Side-chain swaps in a minibinder against a Verrucomicrobiota peptidase domain protein

The starting design is an 88-residue minibinder that sets several strands and nearby loops against a Peptidase S24/S26A/S26B/S26C domain-containing protein from Verrucomicrobiota. Every structure and binding outcome here comes from computation, and none from measurement.

Target: MDSTHSHPLLPILDQIPHQPGRTFLHQVESDQWKELGVRKQDRLLIEFRPLKEGDLALILHHGQAILTRYHHLPQTTFTPPSPLQPIRKDDAVLQGVVTCLVRTM

Starting design: MKLRIYILDLKTDEIESIEVEVDESDLPVARDGWTEQEISPTIEAALRKFAGPPQKRFAFMKDENGISARGNFKDSNKVVFFFEIVED

Predicted starting complex, target first:
């Protein structure tokens, strides 16, 4: 009778590890990040954790979300898709690292 | 009311928390997407005491159990990432 108690409380996407504040889903709204392998309508699982060389990192830069490739050497930078220039660590607020890409269809 | 603030050290992967006594006016306004705003002086003072000066503007987003945050400390690899309202 109470269907909310007999239903799974977690849809399939909620079975992916999730900690409040450390993870969120980001809906990709354009093909601007296609060079990084991310297309319009992709959903990205973003996890707030320490960066590793080569991570796909979502950052805030001047109030805009930008998907970038993280590089530690020779200096710490976030490299967005062309033609944007690399962004120094001090000029960015890390939102997290892409750990999963969900593409339907 | 009390606010529990979670901080991640991006170098060590260690999580710490502090509790701050706040009024409702100290709480950031959070929406479905990331928005930026200045943190309250009460929160700023508590963060400063914990680990040195934080940046003045943080990004916040509504979350199911509180408020997701992103705010750097100026002189460390520490970042505020979550606010939780703690019941008395």
């Amino acid at each position: 009778m109470d269907s909310t108690h007999s239903h799974p409380l977690l849809p399939i996407l909620d079975q992916i590890p999730h900690q409040p504040g450390r993870t969120f889903l980001h809906q990709v709204e354009s093909d601007q990040w296609k060079e990084l392998g991310v297309r319009k309508q992709d959903r990205l699982l973003i996890e707030f954790r320490p960066l590793k060389e080569g991570d796909l990192a979502l950052i805030l830069h001047h109030g805009q979300a930008i998907l970038t490739r993280y590089h530690h050497l020779p200096q710490t930078t976030f490299t967005p898709p062309s033609p944007l220039q690399p962004i120094r660590k001090d000029d960015a607020v890390l939102q997290g690292v892409v750990t999963c890409l969900v593409r339907t269809m | 009311m009390k606010l529990r603030i979670y901080i991640l050290d991006l170098k060590t992967d260690e999580i710490e928390s502090i509790e701050v006594e706040v009024d409702e006016s100290d709480l950031p306004v959070a929406r479905d997407g990331w928005t930026e705003q200045e943190i309250s002086p009460t929160i700023e003072a508590a963060l400063r005491k914990f680990a040195g000066p934080p940046q003045k503007r943080f990004a916040f987003m509504k979350d199911e159990n509180g408020i997701s945050a992103r705010g750097n400390f100026k002189d460390s690899n520490k970042v505020v990432f979550f606010f939780e309202i703690v019941e008395d």

The binder's Leu8, Leu10, Val79 and Phe81 gather around target Phe48, while its Trp34 and Met61 meet target Phe24. Binder Phe81 and Phe82 lie along the target loop running from Pro20 to Arg22. Binder Asp13 forms a salt bridge with Arg22, and binder Arg70 hydrogen-bonds to the backbone of target Gly21 and Gln95. Each mutant is compared with the parent sequence, meaning the best design so far.

What does A59S do to predicted binding? Result: it is essentially unchanged. Binder Ala59, on strand 4, only grazes target Leu60. Serine keeps that glancing contact and brushes target Gln95 too, so a small hydroxyl seems tolerable at this edge. Alanine stays.

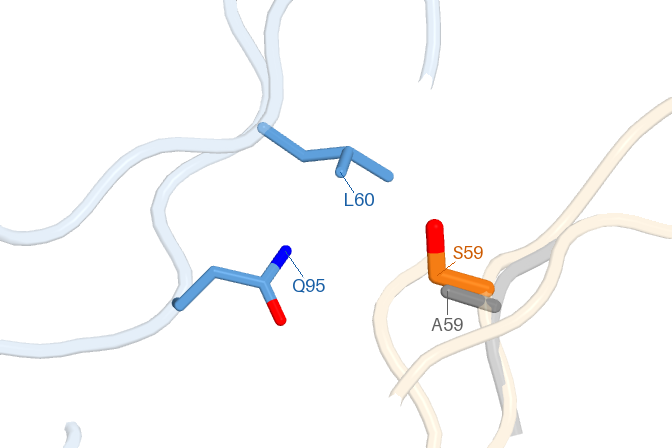
A59S beside target Leu60 and Gln95, with the old side chain in gray, the new one in orange and target residues in blue. Here and below, any dashes link polar atoms that lie close in one sampled model; the text follows the consensus of the predictions, so the two can differ.

Does F81V affect modelled binding at all? Result: yes, it weakens it greatly. On binder strand 6, Phe81 spans target Gly21, Arg22 and Phe48. With valine, the complex cannot be placed reliably, probably because such a short side chain cannot bridge that surface.

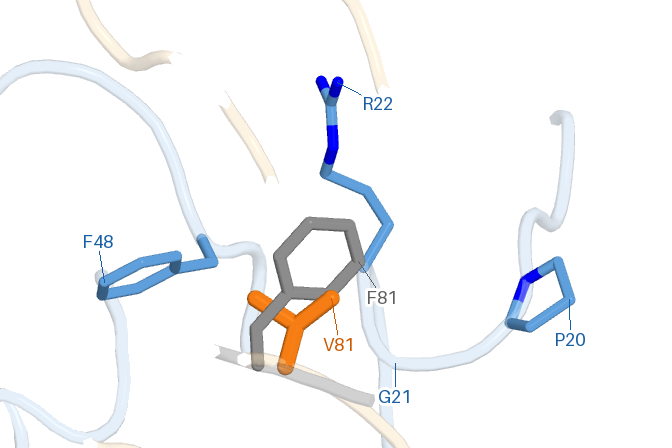
F81V with target Pro20, Gly21, Arg22 and Phe48.

Is W34F an upgrade or a downgrade? Result: a predicted upgrade. In this binder loop, phenylalanine rests against target Phe24 and Gln95 just as tryptophan does, while binder Leu10 loses touch with target Phe48. The smaller ring may fit more comfortably, though the contacts alone do not explain the gain. W34F joins the parent sequence.

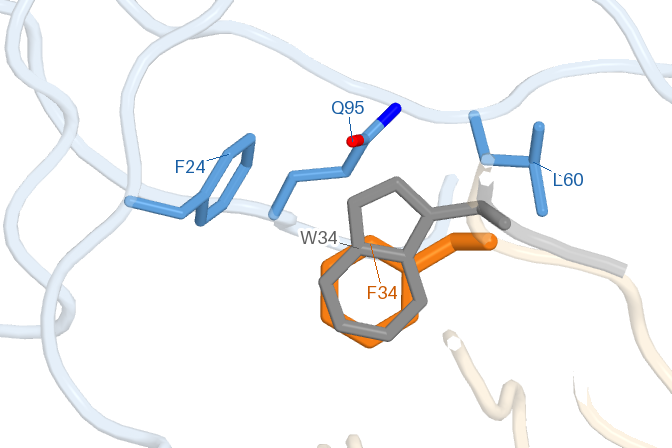
W34F with target Phe24, Leu60 and Gln95.

Does L10I undermine what the parent sequence does well? Result: no, it keeps pace in the prediction. Leu10, in a binder loop, leans on target Pro50, which isoleucine only skims. A snug fit here appears to matter little, and leucine is kept.

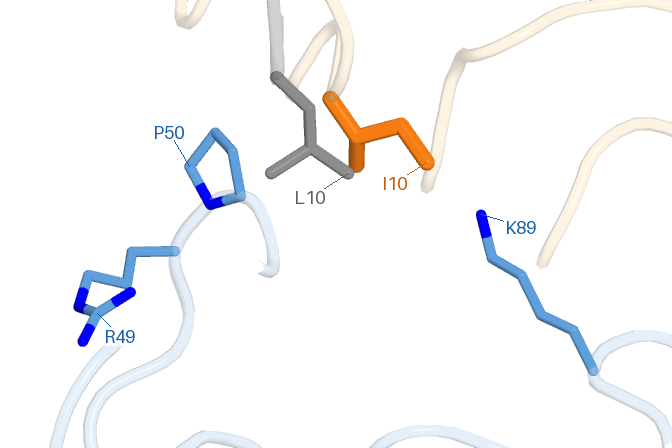
L10I with target Arg49, Pro50 and Lys89.

Does E36L bring stronger predicted binding? Result: no, it weakens. Glu36, on binder strand 3, lies against target Leu60, and so does its replacement. Pairing two leucines sounds attractive, but it adds no new partner. The contacts leave the loss unexplained, although glutamate may suit a partly exposed position better.

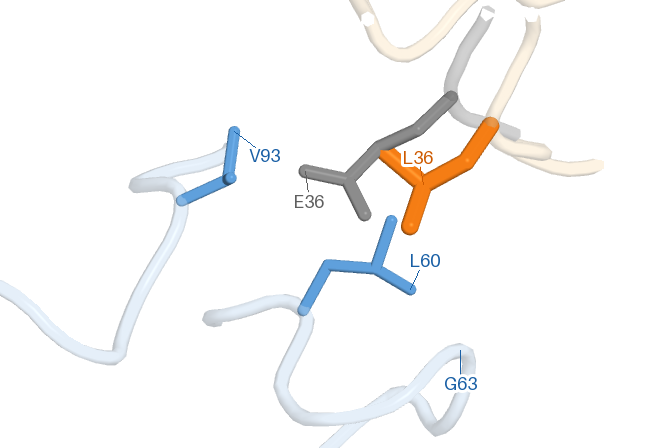
E36L with target Leu60, Gly63 and Val93.

How does F34Y fare? Result: predicted binding is badly impaired. The binder's Phe34 sits against target Phe24 and Gln95, but with tyrosine no dependable arrangement emerges. The only addition is a hydroxyl at the ring's tip, which may find neither room nor a hydrogen-bond partner.

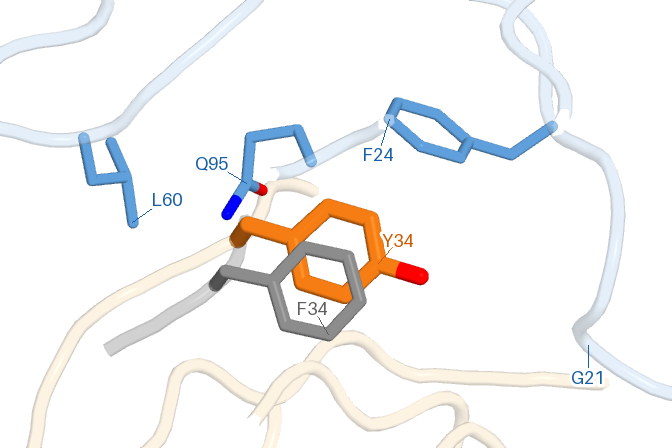
F34Y with target Gly21, Phe24, Leu60 and Gln95.

Does F34L make any difference? Result: yes, expected binding drops sharply. Leucine keeps this binder position hydrophobic, yet the fit against target Phe24 and Gln95 gives way to an uncertain complex. The flat aromatic face shared by phenylalanine and tryptophan seems to matter.

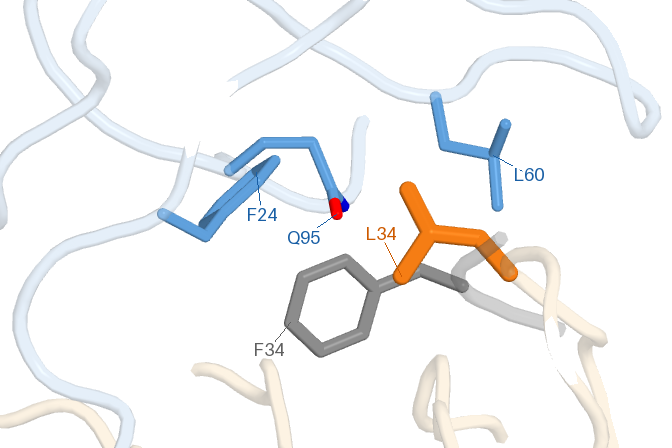
F34L with target Phe24, Leu60 and Gln95.

Is V79L a step up or down? Result: a step down in modelled binding. On binder strand 6, both valine and leucine touch target Phe48, so no lost partner accounts for it. Valine's branching close to the backbone favors strands, and the longer leucine may also crowd its neighbors.

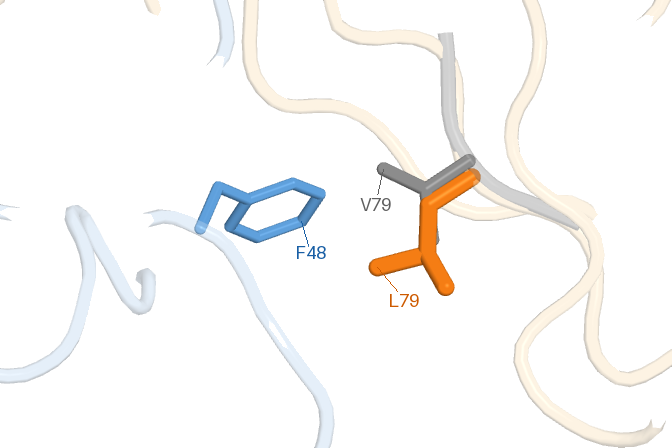
V79L with target Phe48.

Does A59N undercut the parent sequence? Result: yes, severely, according to the prediction. Binder Ala59 now lightly brushes target Leu60 and Val93, and asparagine leaves the binder without a convincing position. Since serine was tolerated earlier, the likely problem is fitting a larger polar group beside these hydrophobic residues.

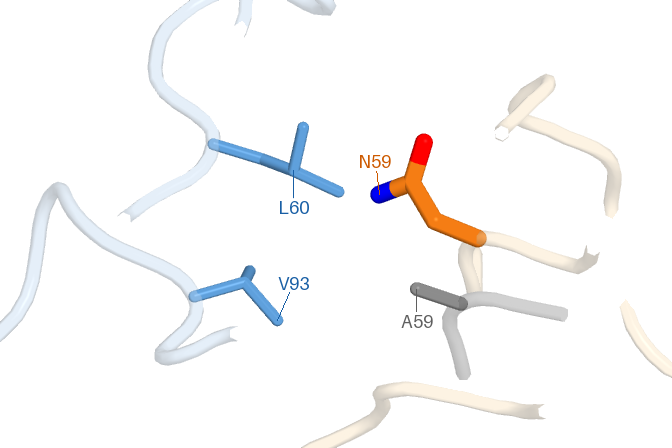
A59N with target Leu60 and Val93.

Does R70L tighten computed binding? Result: no, it becomes far weaker. From binder strand 5, Arg70 lies against target Phe48, Val93 and Gln95 and hydrogen-bonds to the backbone of Gly21 and Gln95. Leucine has neither the reach nor the hydrogen-bond donors, which plausibly explains why its complex is unresolved.

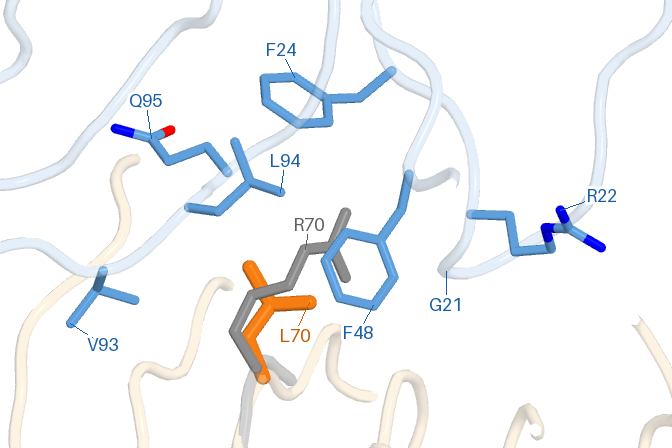
R70L laid onto the earlier design's pose, with target Gly21, Arg22, Phe24, Phe48, Val93, Leu94 and Gln95.

What is the outcome of D63Y? Result: heavily impaired binding in the model. In the parent sequence, the binder's loop residue Asp63 just reaches target Gly21. Tyrosine settles against target Pro20, but binder Phe81 loses its contact with Gly21. The bulky ring may gain its own contact by disturbing a more valuable one.

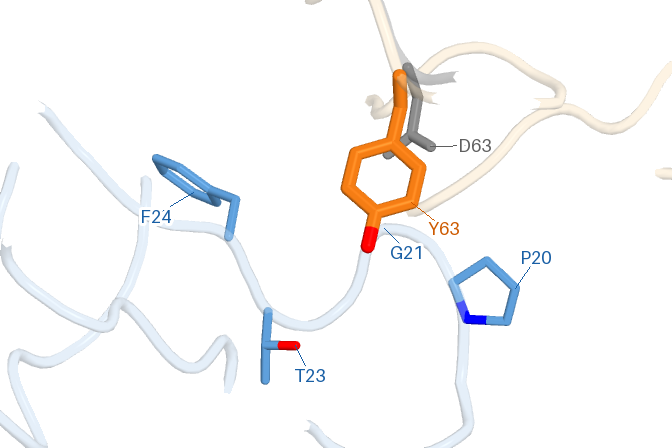
D63Y with target Pro20, Gly21, Thr23 and Phe24.

Does D13W change anything? Result: yes, predicted binding falls steeply. Asp13, on binder strand 2, pairs its negative charge with target Arg22. Tryptophan cannot make that salt bridge, and no trustworthy complex is found. Lost charge and added bulk could both contribute.

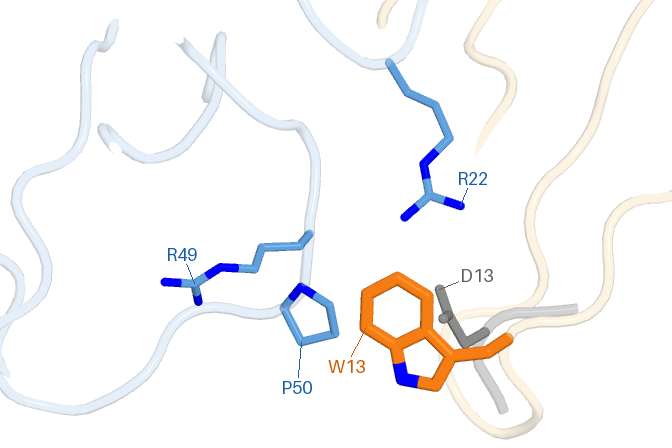
D13W with target Arg22, Arg49 and Pro50.

Is M61F an upgrade or a downgrade? Result: a large predicted downgrade. Met61, on binder strand 4, nestles against target Phe24. Phenylalanine could in principle pair with that ring, but the binder's placement becomes doubtful. Flexible methionine probably fits a space that a rigid ring cannot.

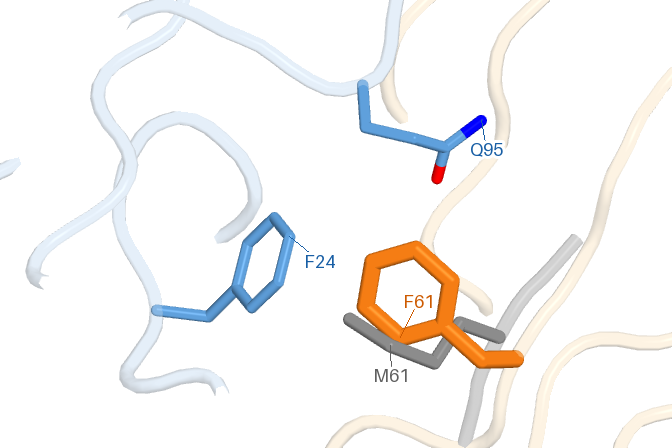
M61F with target Phe24 and Gln95.

Does L8F erode what the parent sequence achieves? Result: yes, computed binding is much poorer. Leu8, on binder strand 1, contacts target Arg22 and Phe48, partners it shares with binder Phe81. The mutant has no well-defined docking, suggesting that another ring overfills this area.

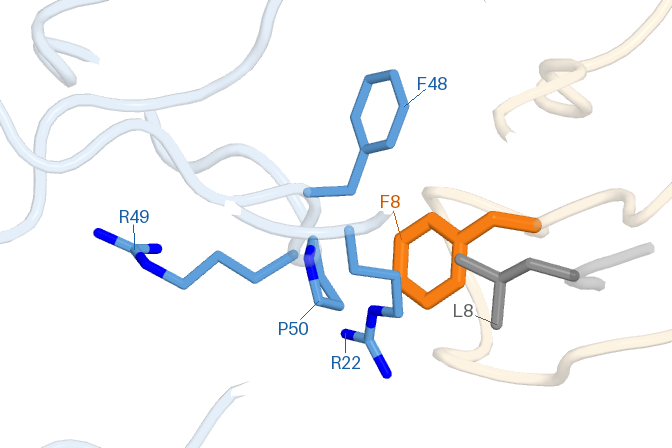
L8F with target Arg22, Phe48, Arg49 and Pro50.

Does F34Q yield stronger binding in the model? Result: no, far weaker. Glutamine might hydrogen-bond with target Gln95, but it gives up the ring that the binder presents to target Phe24, and no credible complex results. Together with the other swaps here, this points to an aromatic side chain without a hydroxyl at its tip.

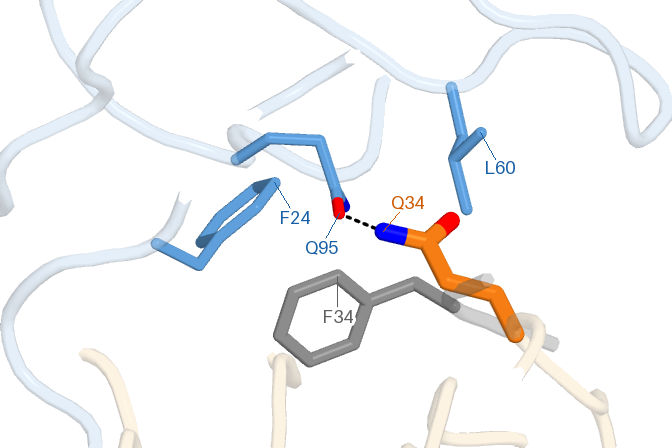
F34Q with target Phe24, Leu60 and Gln95.

What does S68L do to predicted binding? Result: it improves greatly. Ser68, on binder strand 5, hardly reaches target Gly21, whereas leucine presses against both Gly21 and Phe24, apparently filling an underused hydrophobic space. Other contacts shift as well. Binder Ile15 picks up target Gln19, binder Leu8 lets go of Arg22, and binder Arg70 trades its hydrogen bond with the Gly21 backbone for one with that of Leu94. S68L is carried forward.

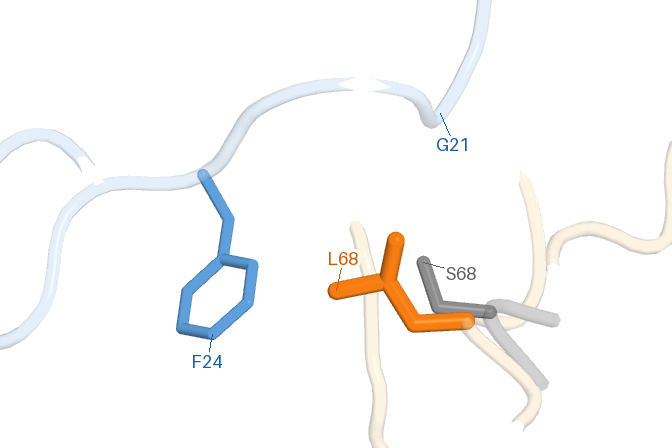
S68L with target Gly21 and Phe24.

The best design overall is W34F+S68L, whose interface is modelled with confidence and whose predicted binding is far better than the starting design's.

Final design: MKLRIYILDLKTDEIESIEVEVDESDLPVARDGFTEQEISPTIEAALRKFAGPPQKRFAFMKDENGILARGNFKDSNKVVFFFEIVED

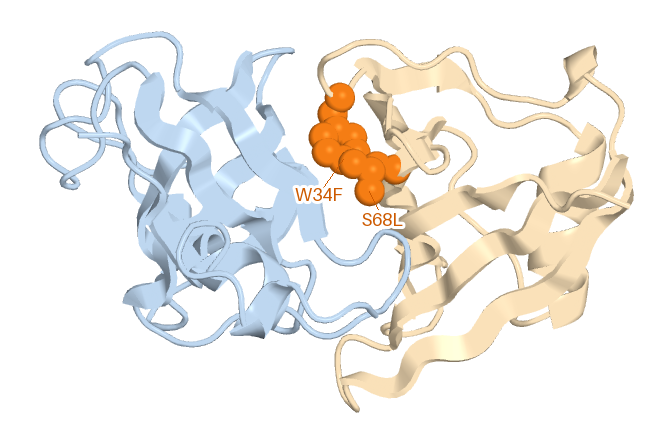
The whole final complex, with the target in pale blue, the binder in pale orange and the side chains that differ from the start as orange spheres.

The predictions favor a binder that surrounds the target's Phe24 and Phe48 with well-fitted, mostly hydrophobic side chains. At Phe24, that means the binder's aromatic Phe34, flexible Met61 and aliphatic Leu68. At Phe48, it means compact Leu8 and Val79 alongside the broad ring of Phe81, which also joins binder Phe82 in covering the target's Pro20 to Arg22 loop. The favored polar anchors are an acidic Asp13 facing target Arg22 and a long Arg70 donating hydrogen bonds to the backbone of target Leu94 and Gln95.

Binder position 10 accepts leucine or isoleucine, and position 59 does best kept small. The predictions argue against extra bulk at 8, 13, 61, 63 and 79, against leucine at 36 or 70, against valine at 81, and against tyrosine, leucine or glutamine at 34. Added hydrophobic surface is favored at 68, where a small side chain appears to leave space beside the target unfilled.